# Substitutions in a Minibinder for Nucleoside 2-Deoxyribosyltransferase

The target was nucleoside 2-deoxyribosyltransferase from *Hungatella effluvii*.

Target sequence: MEDPYARAAQTLRRNAEHVRACDILIANLNDFHGWEPESDTSFECGMAFQLGKRLYGYMDSTLRMRDRVPSLGEANGWRDICGCNVENFDYPLNLMFASSMPVLEGTFEQVIEKIVKEL

Starting binder: MNELILIKLEPKDEDEEEDEEEYEEIAESLKKFLEEYLKEAKGGEDVEVRILIVDADGREIIRIHIALPPNKN

Modelled complex:
Amino acid sequence: MEDPYARAAQTLRRNAEHVRACDILIANLNDFHGWEPESDTSFECGMAFQLGKRLYGYMDSTLRMRDRVPSLGEANGWRDICGCNVENFDYPLNLMFASSMPVLEGTFEQVIEKIVKEL
Amino acid sequence: MNELILIKLEPKDEDEEEDEEEYEEIAESLKKFLEEYLKEAKGGEDVEVRILIVDADGREIIRIHIALPPNKN
């Protein structure tokens, strides 16, 4: 039986090596388990940003976060029903992604076409 | 032009089965489109584009290799 902790470490190393080797990272930023991108993807975007890689994100919808995430409105300080802050920018998601990369609307197939045309 | 493009897909649920044939069709279609576009747009250059599409665990799902020599002799 393979050690699950060793497998977890291998997964991290494999993903980190992919990020190190690439010139361009195109990341799925759709909501996963809530209103945030998937955690591993988020971690890898941070690695890619610090390494100076060219980053692009893609989402099914690039509506503003405040229009996409259920909230109690401005009168309640733009908080969701659990009391968590909903960012009040024109960005489609968390400012760390929106400030560090273009975020494109579409499936990965559509986005690859758009990105390659810009190269 | 020499680019290695890494694409991270969304994690899939357990009930998603056998996407291999679908992914192969997607890869073929995407490769054909990109080769045609790049040949037209970058025909004066040596083009090398490798696309690696991986799942959340970093395992390869699709690999596309486009290599186009310059159009000029």

Every structure and every effect on binding described here was computed rather than measured.

## Candidate 1

The binder received lysine in place of Leu6 and threonine in place of Ser29. Leu6, on its first strand, lay against target His18, Val19, Cys22 and Leu25, while Ser29, on its helix, had no lasting contact.

Predicted affinity fell sharply, and no reliable complex emerged. Burying a charge in a largely nonpolar pocket was the likeliest cause, although neither substitution was tested alone.

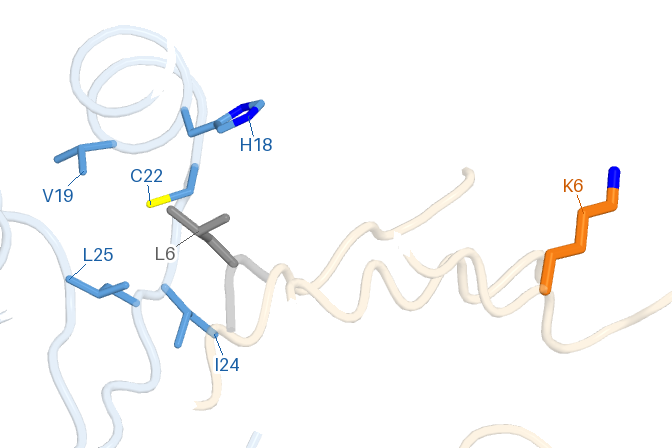
Lysine (orange) in place of Leu6 (gray), laid onto the incumbent's pose near target His18, Val19, Cys22 and Leu25 (blue). The close-ups each come from a single predicted structure, whose polar contacts are dashed; the text goes by what most predictions agree on, which may be fewer bonds.

## Candidate 2

This candidate had phenylalanine in place of Leu6, the pocket residue, and tyrosine in place of Lys8. Lys8 had formed a salt bridge with target Glu44 and hydrogen bonds with target Asn15, Ile26, Asn28 and Tyr58.

It was predicted to bind far more weakly. Both rings only grazed the target, and contacts elsewhere along the strand disappeared. Losing the positive charge, or fitting two bulky rings on one face of the strand, may have pried it away.

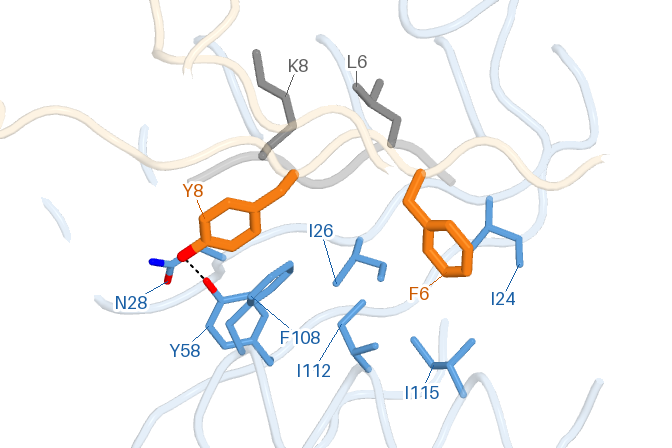
Phenylalanine in place of Leu6 and tyrosine in place of Lys8, with target Ile24, Ile26, Asn28 and Tyr58.

## Candidate 3

Methionine went in place of Leu6 at the pocket, histidine in place of Phe33, leucine in place of Gly58 and glutamate in place of Arg59. Phe33 had touched target Glu113, the Gly58 backbone had bonded to target Asn15 and His18, and Arg59 had sat near target Arg14.

The set was expected to hurt binding severely. With no dependable model of the complex, the cause remained unclear, though loop glycines often adopt shapes that leucine cannot easily match.

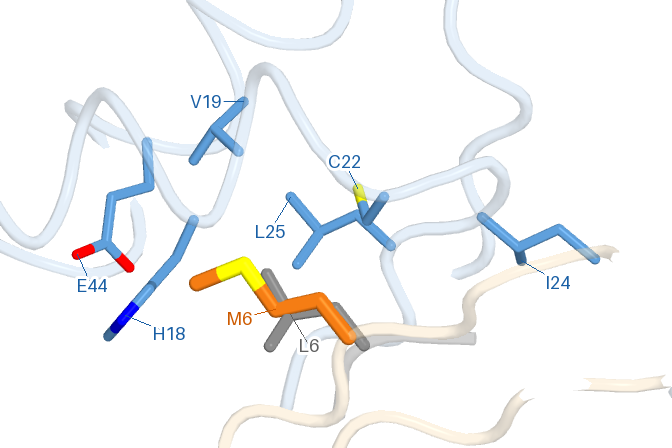
Methionine in place of Leu6, with target His18, Val19, Cys22 and Leu25.

## Candidate 4

The binder took serine in place of Met1 and isoleucine in place of Leu38. The old residues had rested on target Leu119 and Val116, respectively.

Predicted affinity fell. Ile38 kept its contact, but Ser1 scarcely reached its partner, and binder Lys8 lost its hydrogen bond to target Asn15. The short polar serine probably gave up useful hydrophobic packing at the end of the strand.

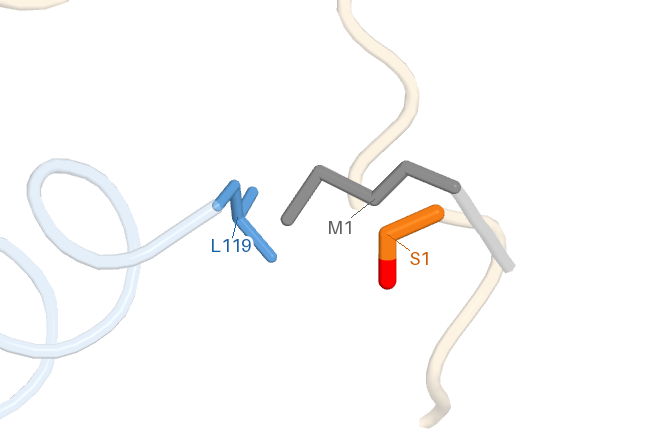
Serine in place of Met1, with target Leu119.

## Candidate 5

The strand received isoleucine in place of Glu3 and lysine in place of Leu4, and the helix glutamate in place of Phe33 and phenylalanine in place of Leu34. Glu3 had formed a salt bridge with target Arg54, and Leu4 had touched target Ala21 and Cys22. The helix residues had met target Glu113 and Val116, respectively.

Predicted affinity was essentially unchanged, so the starting design remained the incumbent. Ile3 packed against target Ile24 and Leu119, Lys4 kept the backbone hydrogen bonds, and Phe34 spread across target Ile112, Glu113 and Val116. The added packing may have offset the lost salt bridge and the repulsion between Glu33 and target Glu113.

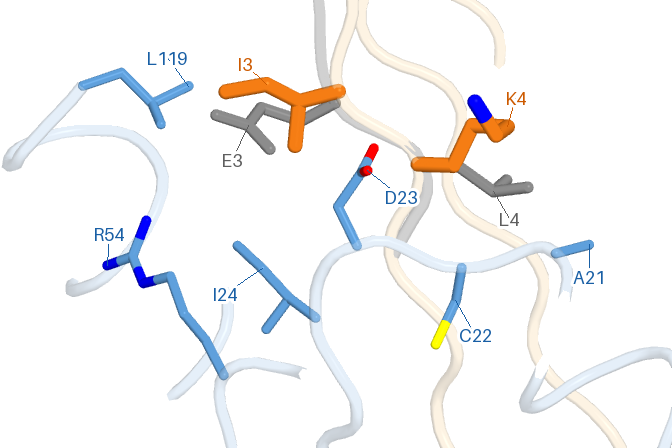
Lysine in place of Leu4 and isoleucine in place of Glu3, with target Asp23, Ile24, Arg54 and Leu119.

## Candidate 6

Lysine in place of Leu4 returned, now with glycine in place of Glu3, valine in place of Ile5 and phenylalanine in place of Tyr37. Glu3 had paired with target Arg54, Ile5 had covered target Ile24 and Ile26, and Tyr37 had leaned on target Val116 and Lys117.

The combination was predicted to diminish binding greatly, and the binder could not be placed with confidence. Since Lys4 had been tolerated in candidate 5, a plausible explanation was that flexible glycine and the smaller valine weakened the strand and its packing.

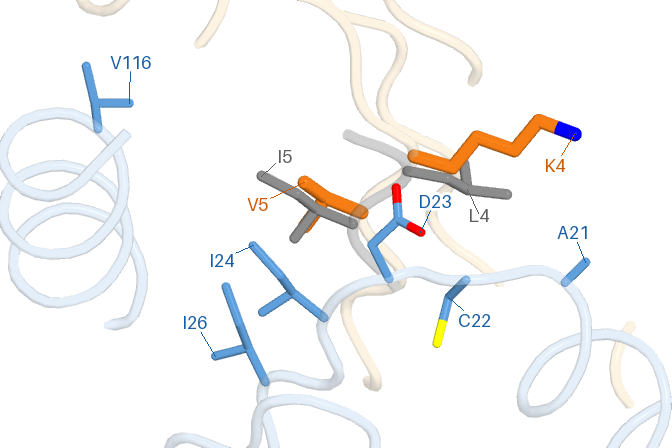
Lysine in place of Leu4 and valine in place of Ile5, with target Ala21, Cys22, Ile24 and Ile26.

## Candidate 7

This candidate carried glutamine in place of Leu6 and methionine in place of Leu9. The first leucine had occupied the pocket, and the second, in the loop after the strand, had touched target Phe108.

Predicted affinity fell steeply, leaving no trustworthy bound arrangement. A polar amide probably suited the nonpolar pocket poorly, though Met9 may have contributed.

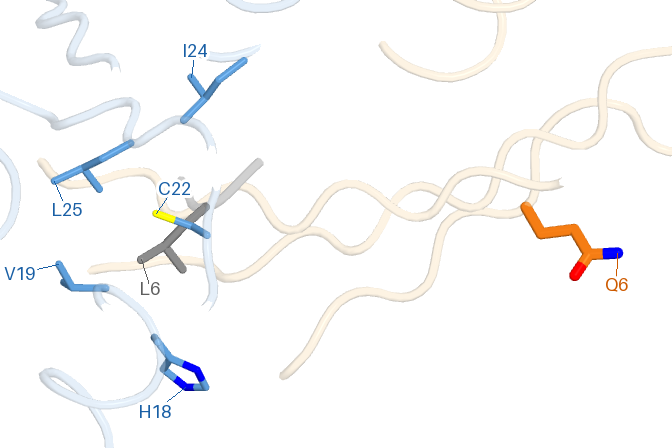
Glutamine in place of Leu6, laid onto the incumbent's pose beside target His18, Val19, Cys22 and Leu25.

## Candidate 8

The substitutions were asparagine in place of Leu4, phenylalanine in place of Leu6, glutamine in place of Glu10 and glutamine in place of Phe33. Both leucines had packed around target Cys22, Glu10 had brushed target Asn28, Asn30 and Asp31, and Phe33 had rested on target Glu113.

This candidate was predicted to bind more tightly and became the incumbent. Asn4 added a hydrogen bond to target Asp23, and Phe6 filled the pocket while retaining backbone bonds to target Ile24 and Ile26. Gln10 met target Asn28 and Phe32 and bonded to the backbone of target Asn30. Gln33 made little contact, and binder Lys8 gave up several hydrogen bonds while settling against target Glu44.

Fuller packing and the new polar contacts probably outweighed the losses. The fit of Phe6 also suggested that Tyr8, alone or beside that ring, had been the problem in candidate 2.

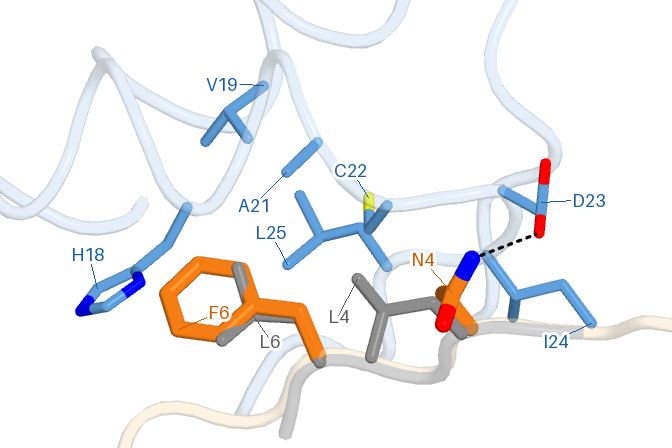
Phenylalanine in place of Leu6 and asparagine in place of Leu4, with target His18, Val19, Cys22, Asp23 and Leu25.

## Candidate 9

The new incumbent received leucine in place of Glu14, in a loop, and arginine in place of Glu40, on the helix. Neither glutamate had made steady contact with the target.

Predicted affinity rose, and both substitutions were carried forward. Neither new residue engaged the target, but binder Ile7 gained packing against target Tyr58, and binder Gln10 and Asp13 gained hydrogen bonds to target Asn28. The effect appeared indirect, perhaps arising from a resettled loop or from less negative charge facing an acidic target.

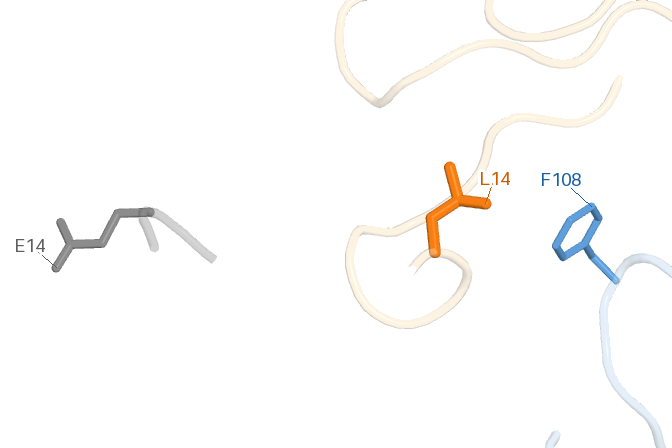
Leucine in place of Glu14, with target Phe108 and the earlier binder laid onto the new pose.

## Candidate 10

Phenylalanine went in place of Met1, aspartate in place of Lys8, valine in place of Leu14 and isoleucine in place of Ala56. Met1 had touched target Leu119, Lys8 had formed salt bridges with target Glu38 and Glu44, and the Ala56 backbone had bonded to target Asn15. Leu14 had no regular partner.

The candidate was predicted to bind much more weakly. It adopted a different pose, with Phe1 and Asp8 disengaged and Ile56 against target Phe32. Reversing the charge beside two glutamates was a likely contributor.

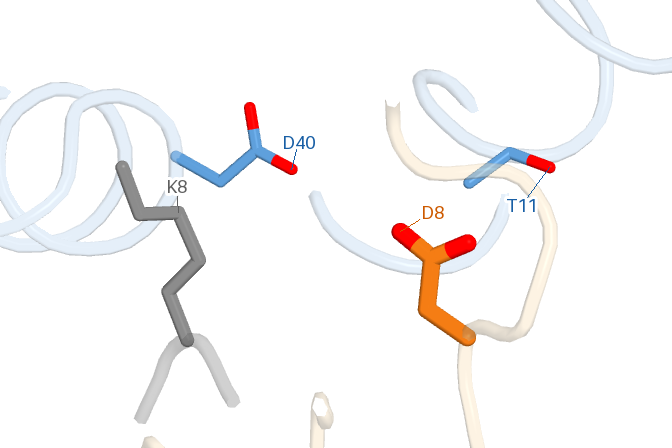
Aspartate in place of Lys8, with target Thr11 and Asp40 and the incumbent laid onto the new pose.

## Candidate 11

The binder took methionine in place of Leu38, phenylalanine in place of Lys42, lysine in place of Ile51 and glutamate in place of Asp57. Leu38 and Ile51 had packed against target Val116 and Ile112, respectively. Lys42 had bonded to the backbone of target Leu119, and the Asp57 backbone to target Arg14.

These changes were expected to hurt binding badly. No reliable pose was available to explain why, but lysine on the second strand may have brought a charge into hydrophobic packing.

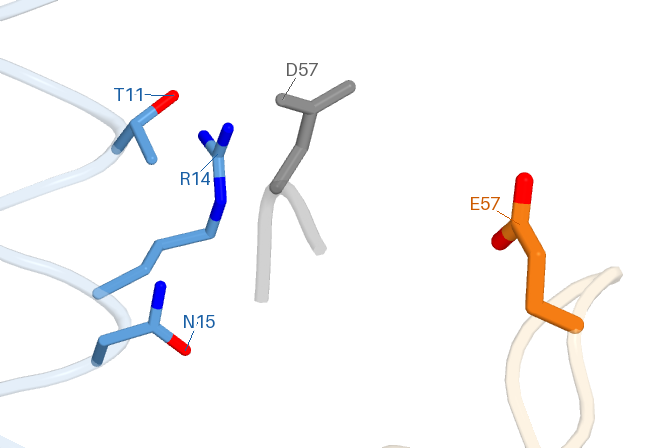
Glutamate in place of Asp57, laid onto the incumbent's pose near target Thr11, Arg14 and Asn15.

## Candidate 12

This candidate combined leucine in place of Glu3, glutamate in place of Asn4, leucine in place of Phe6 and phenylalanine in place of Gln10. On the target, the old residues had engaged Arg54, Asp23, the pocket and Asn28, respectively.

Predicted affinity fell a long way, although the strand stayed paired. Leu3 and Phe10 found packing partners, but the salt bridge to target Arg54 and the side-chain hydrogen bonds from positions 4 and 10 were gone. New nonpolar contact apparently could not make up for these losses and a smaller pocket residue.

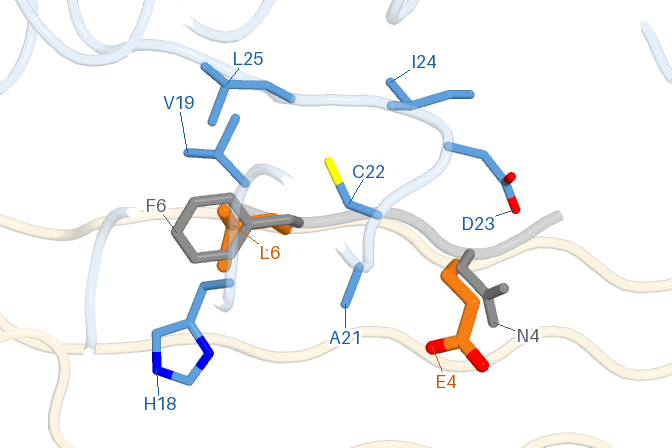
Leucine in place of Phe6 and glutamate in place of Asn4, with target His18, Cys22, Asp23 and Leu25.

## Candidate 13

The binder's loops received methionine in place of Asp13 and glutamate in place of Arg59. Asp13 had hydrogen-bonded to target Asn28 and Tyr58 and touched target Phe108. Arg59 had lain against target Arg14 despite their like charges.

The pair was predicted to diminish binding markedly. The pose shifted and neither new residue held a contact, so Glu59 formed no salt bridge with target Arg14. Losing the Asp13 bonds may have released that loop, though Glu59 could have shared the blame.

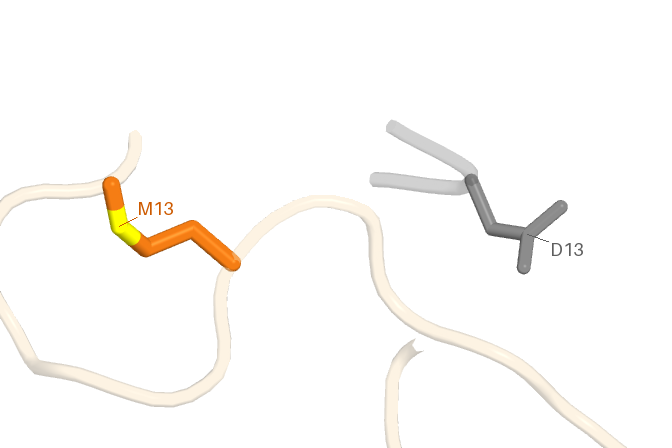
Methionine in place of Asp13, with the incumbent laid onto the new pose.

## Candidate 14

Leucine went in place of Phe6 in the pocket, and phenylalanine in place of Leu34, which had touched target Glu113 and Val116.

The candidate was predicted to bind more weakly. Leu6 met the same pocket residues and Phe34 also reached target Ile112, but binder Ile7 lost target Tyr58 and binder Lys8 lost its bridge to target Glu38. Because Phe34 had been tolerated in candidate 5, poorer filling of the pocket seemed the likelier cause.

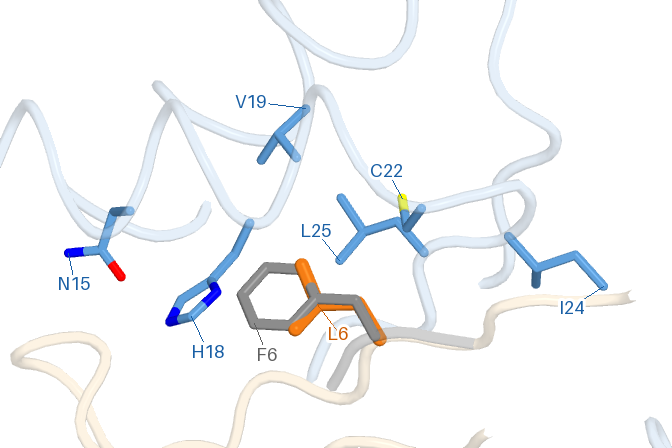
Leucine in place of Phe6, with target His18, Val19, Cys22 and Leu25.

## Candidate 15

The substitutions were histidine in place of Met1, isoleucine in place of Phe6, glutamate in place of Lys8 and histidine in place of Gln33. Met1 had rested on target Leu119, Phe6 had filled the pocket, Lys8 had paired with target Glu38 and Glu44, and Gln33 had skimmed target Glu113.

Predicted affinity fell heavily. Glu8 faced the like charge of target Glu44, Ile6 missed target Val19, and both histidines made only glancing contact. Repulsion and an underfilled pocket probably acted together.

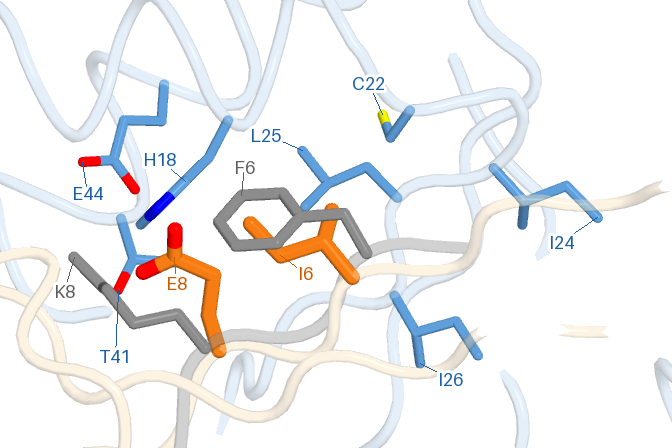
Isoleucine in place of Phe6 and glutamate in place of Lys8, with target His18, Cys22, Leu25 and Glu44.

## Candidate 16

The binder had aspartate in place of Asn4 and isoleucine in place of Arg59. The old side chains had bonded to target Asp23 and leaned on target Arg14, respectively.

Predicted affinity held about level, and the incumbent was retained. Asp4 kept the backbone pairing and touched target Cys22 but sat near negatively charged target Asp23, while Ile59 still packed against target Arg14. Creating one repulsion and relieving another may have balanced out.

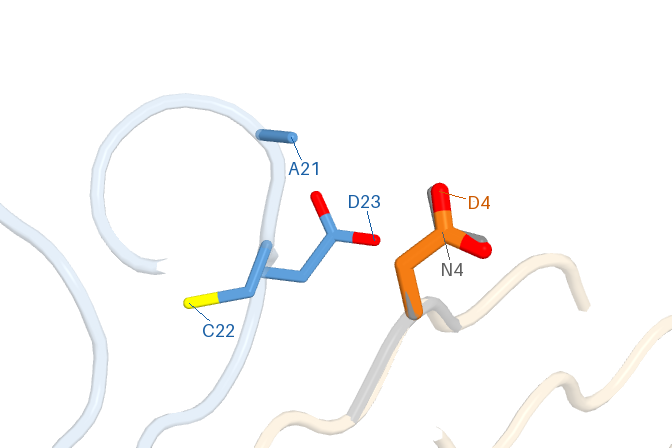
Aspartate in place of Asn4, with target Ala21, Cys22 and Asp23.

## Candidate 17

This candidate carried tyrosine in place of Leu52 and leucine in place of Ala56. Leu52, on the second strand, had touched target His18, and the Ala56 backbone had bonded to target Asn15.

It was predicted to bind far more weakly. The pose moved, neither new residue kept a contact, and several first-strand interactions were lost. The larger side chains may have crowded the target helix, consistent with the displacement in candidate 10, which had also enlarged position 56.

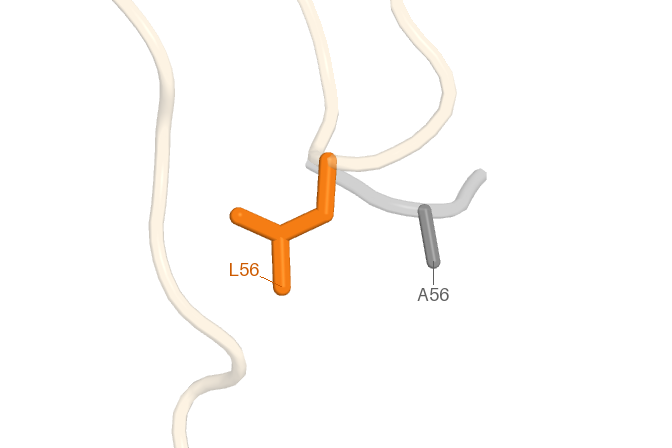
Leucine in place of Ala56, with the incumbent laid onto the new pose.

## The resulting design and the target's preferences

Candidate 9 was the best overall and was predicted to bind far more tightly than the starting design. It carried Asn4, Phe6, Gln10 and Gln33 from candidate 8, together with Leu14 and Arg40.

Final binder: MNENIFIKLQPKDLDEEEDEEEYEEIAESLKKQLEEYLKRAKGGEDVEVRILIVDADGREIIRIHIALPPNKN

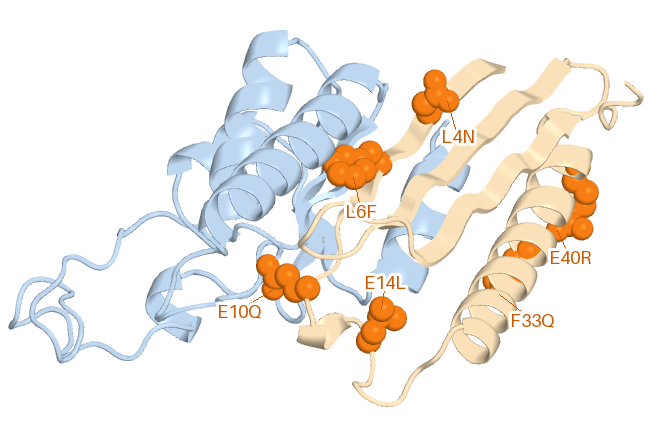
The final complex, with the target pale blue, the binder pale orange and the side chains that differ from the start as orange spheres.

The predictions favored a binder strand paired through its backbone with target Asp23, Ile24 and Ile26. On that strand they preferred phenylalanine at position 6, in the pocket of target His18, Val19, Cys22 and Leu25, and lysine at position 8, beside target Glu38 and Glu44. Binder Asn4, Gln10 and Asp13 supplied hydrogen bonds, although position 4 tolerated charge in some combinations.

Hydrophobic side chains at binder positions 1, 5, 7, 9, 30, 34, 38 and 51 covered the target's strand and C-terminal region. Near target Asn15 and His18, the models favored keeping binder Leu52 and the small Ala56 and Gly58. Replacing the binder's noncontacting glutamates at 14 and 40 was also expected to help.

The predictions argued against polar or charged residues at binder position 6, acidic or aromatic ones at 8, glycine in the first strand, charge at 51, added bulk at 52, 56 or 58, and trading the loop's hydrogen bonds for nonpolar side chains. Because every candidate combined substitutions, each of these single-position preferences remained an inference.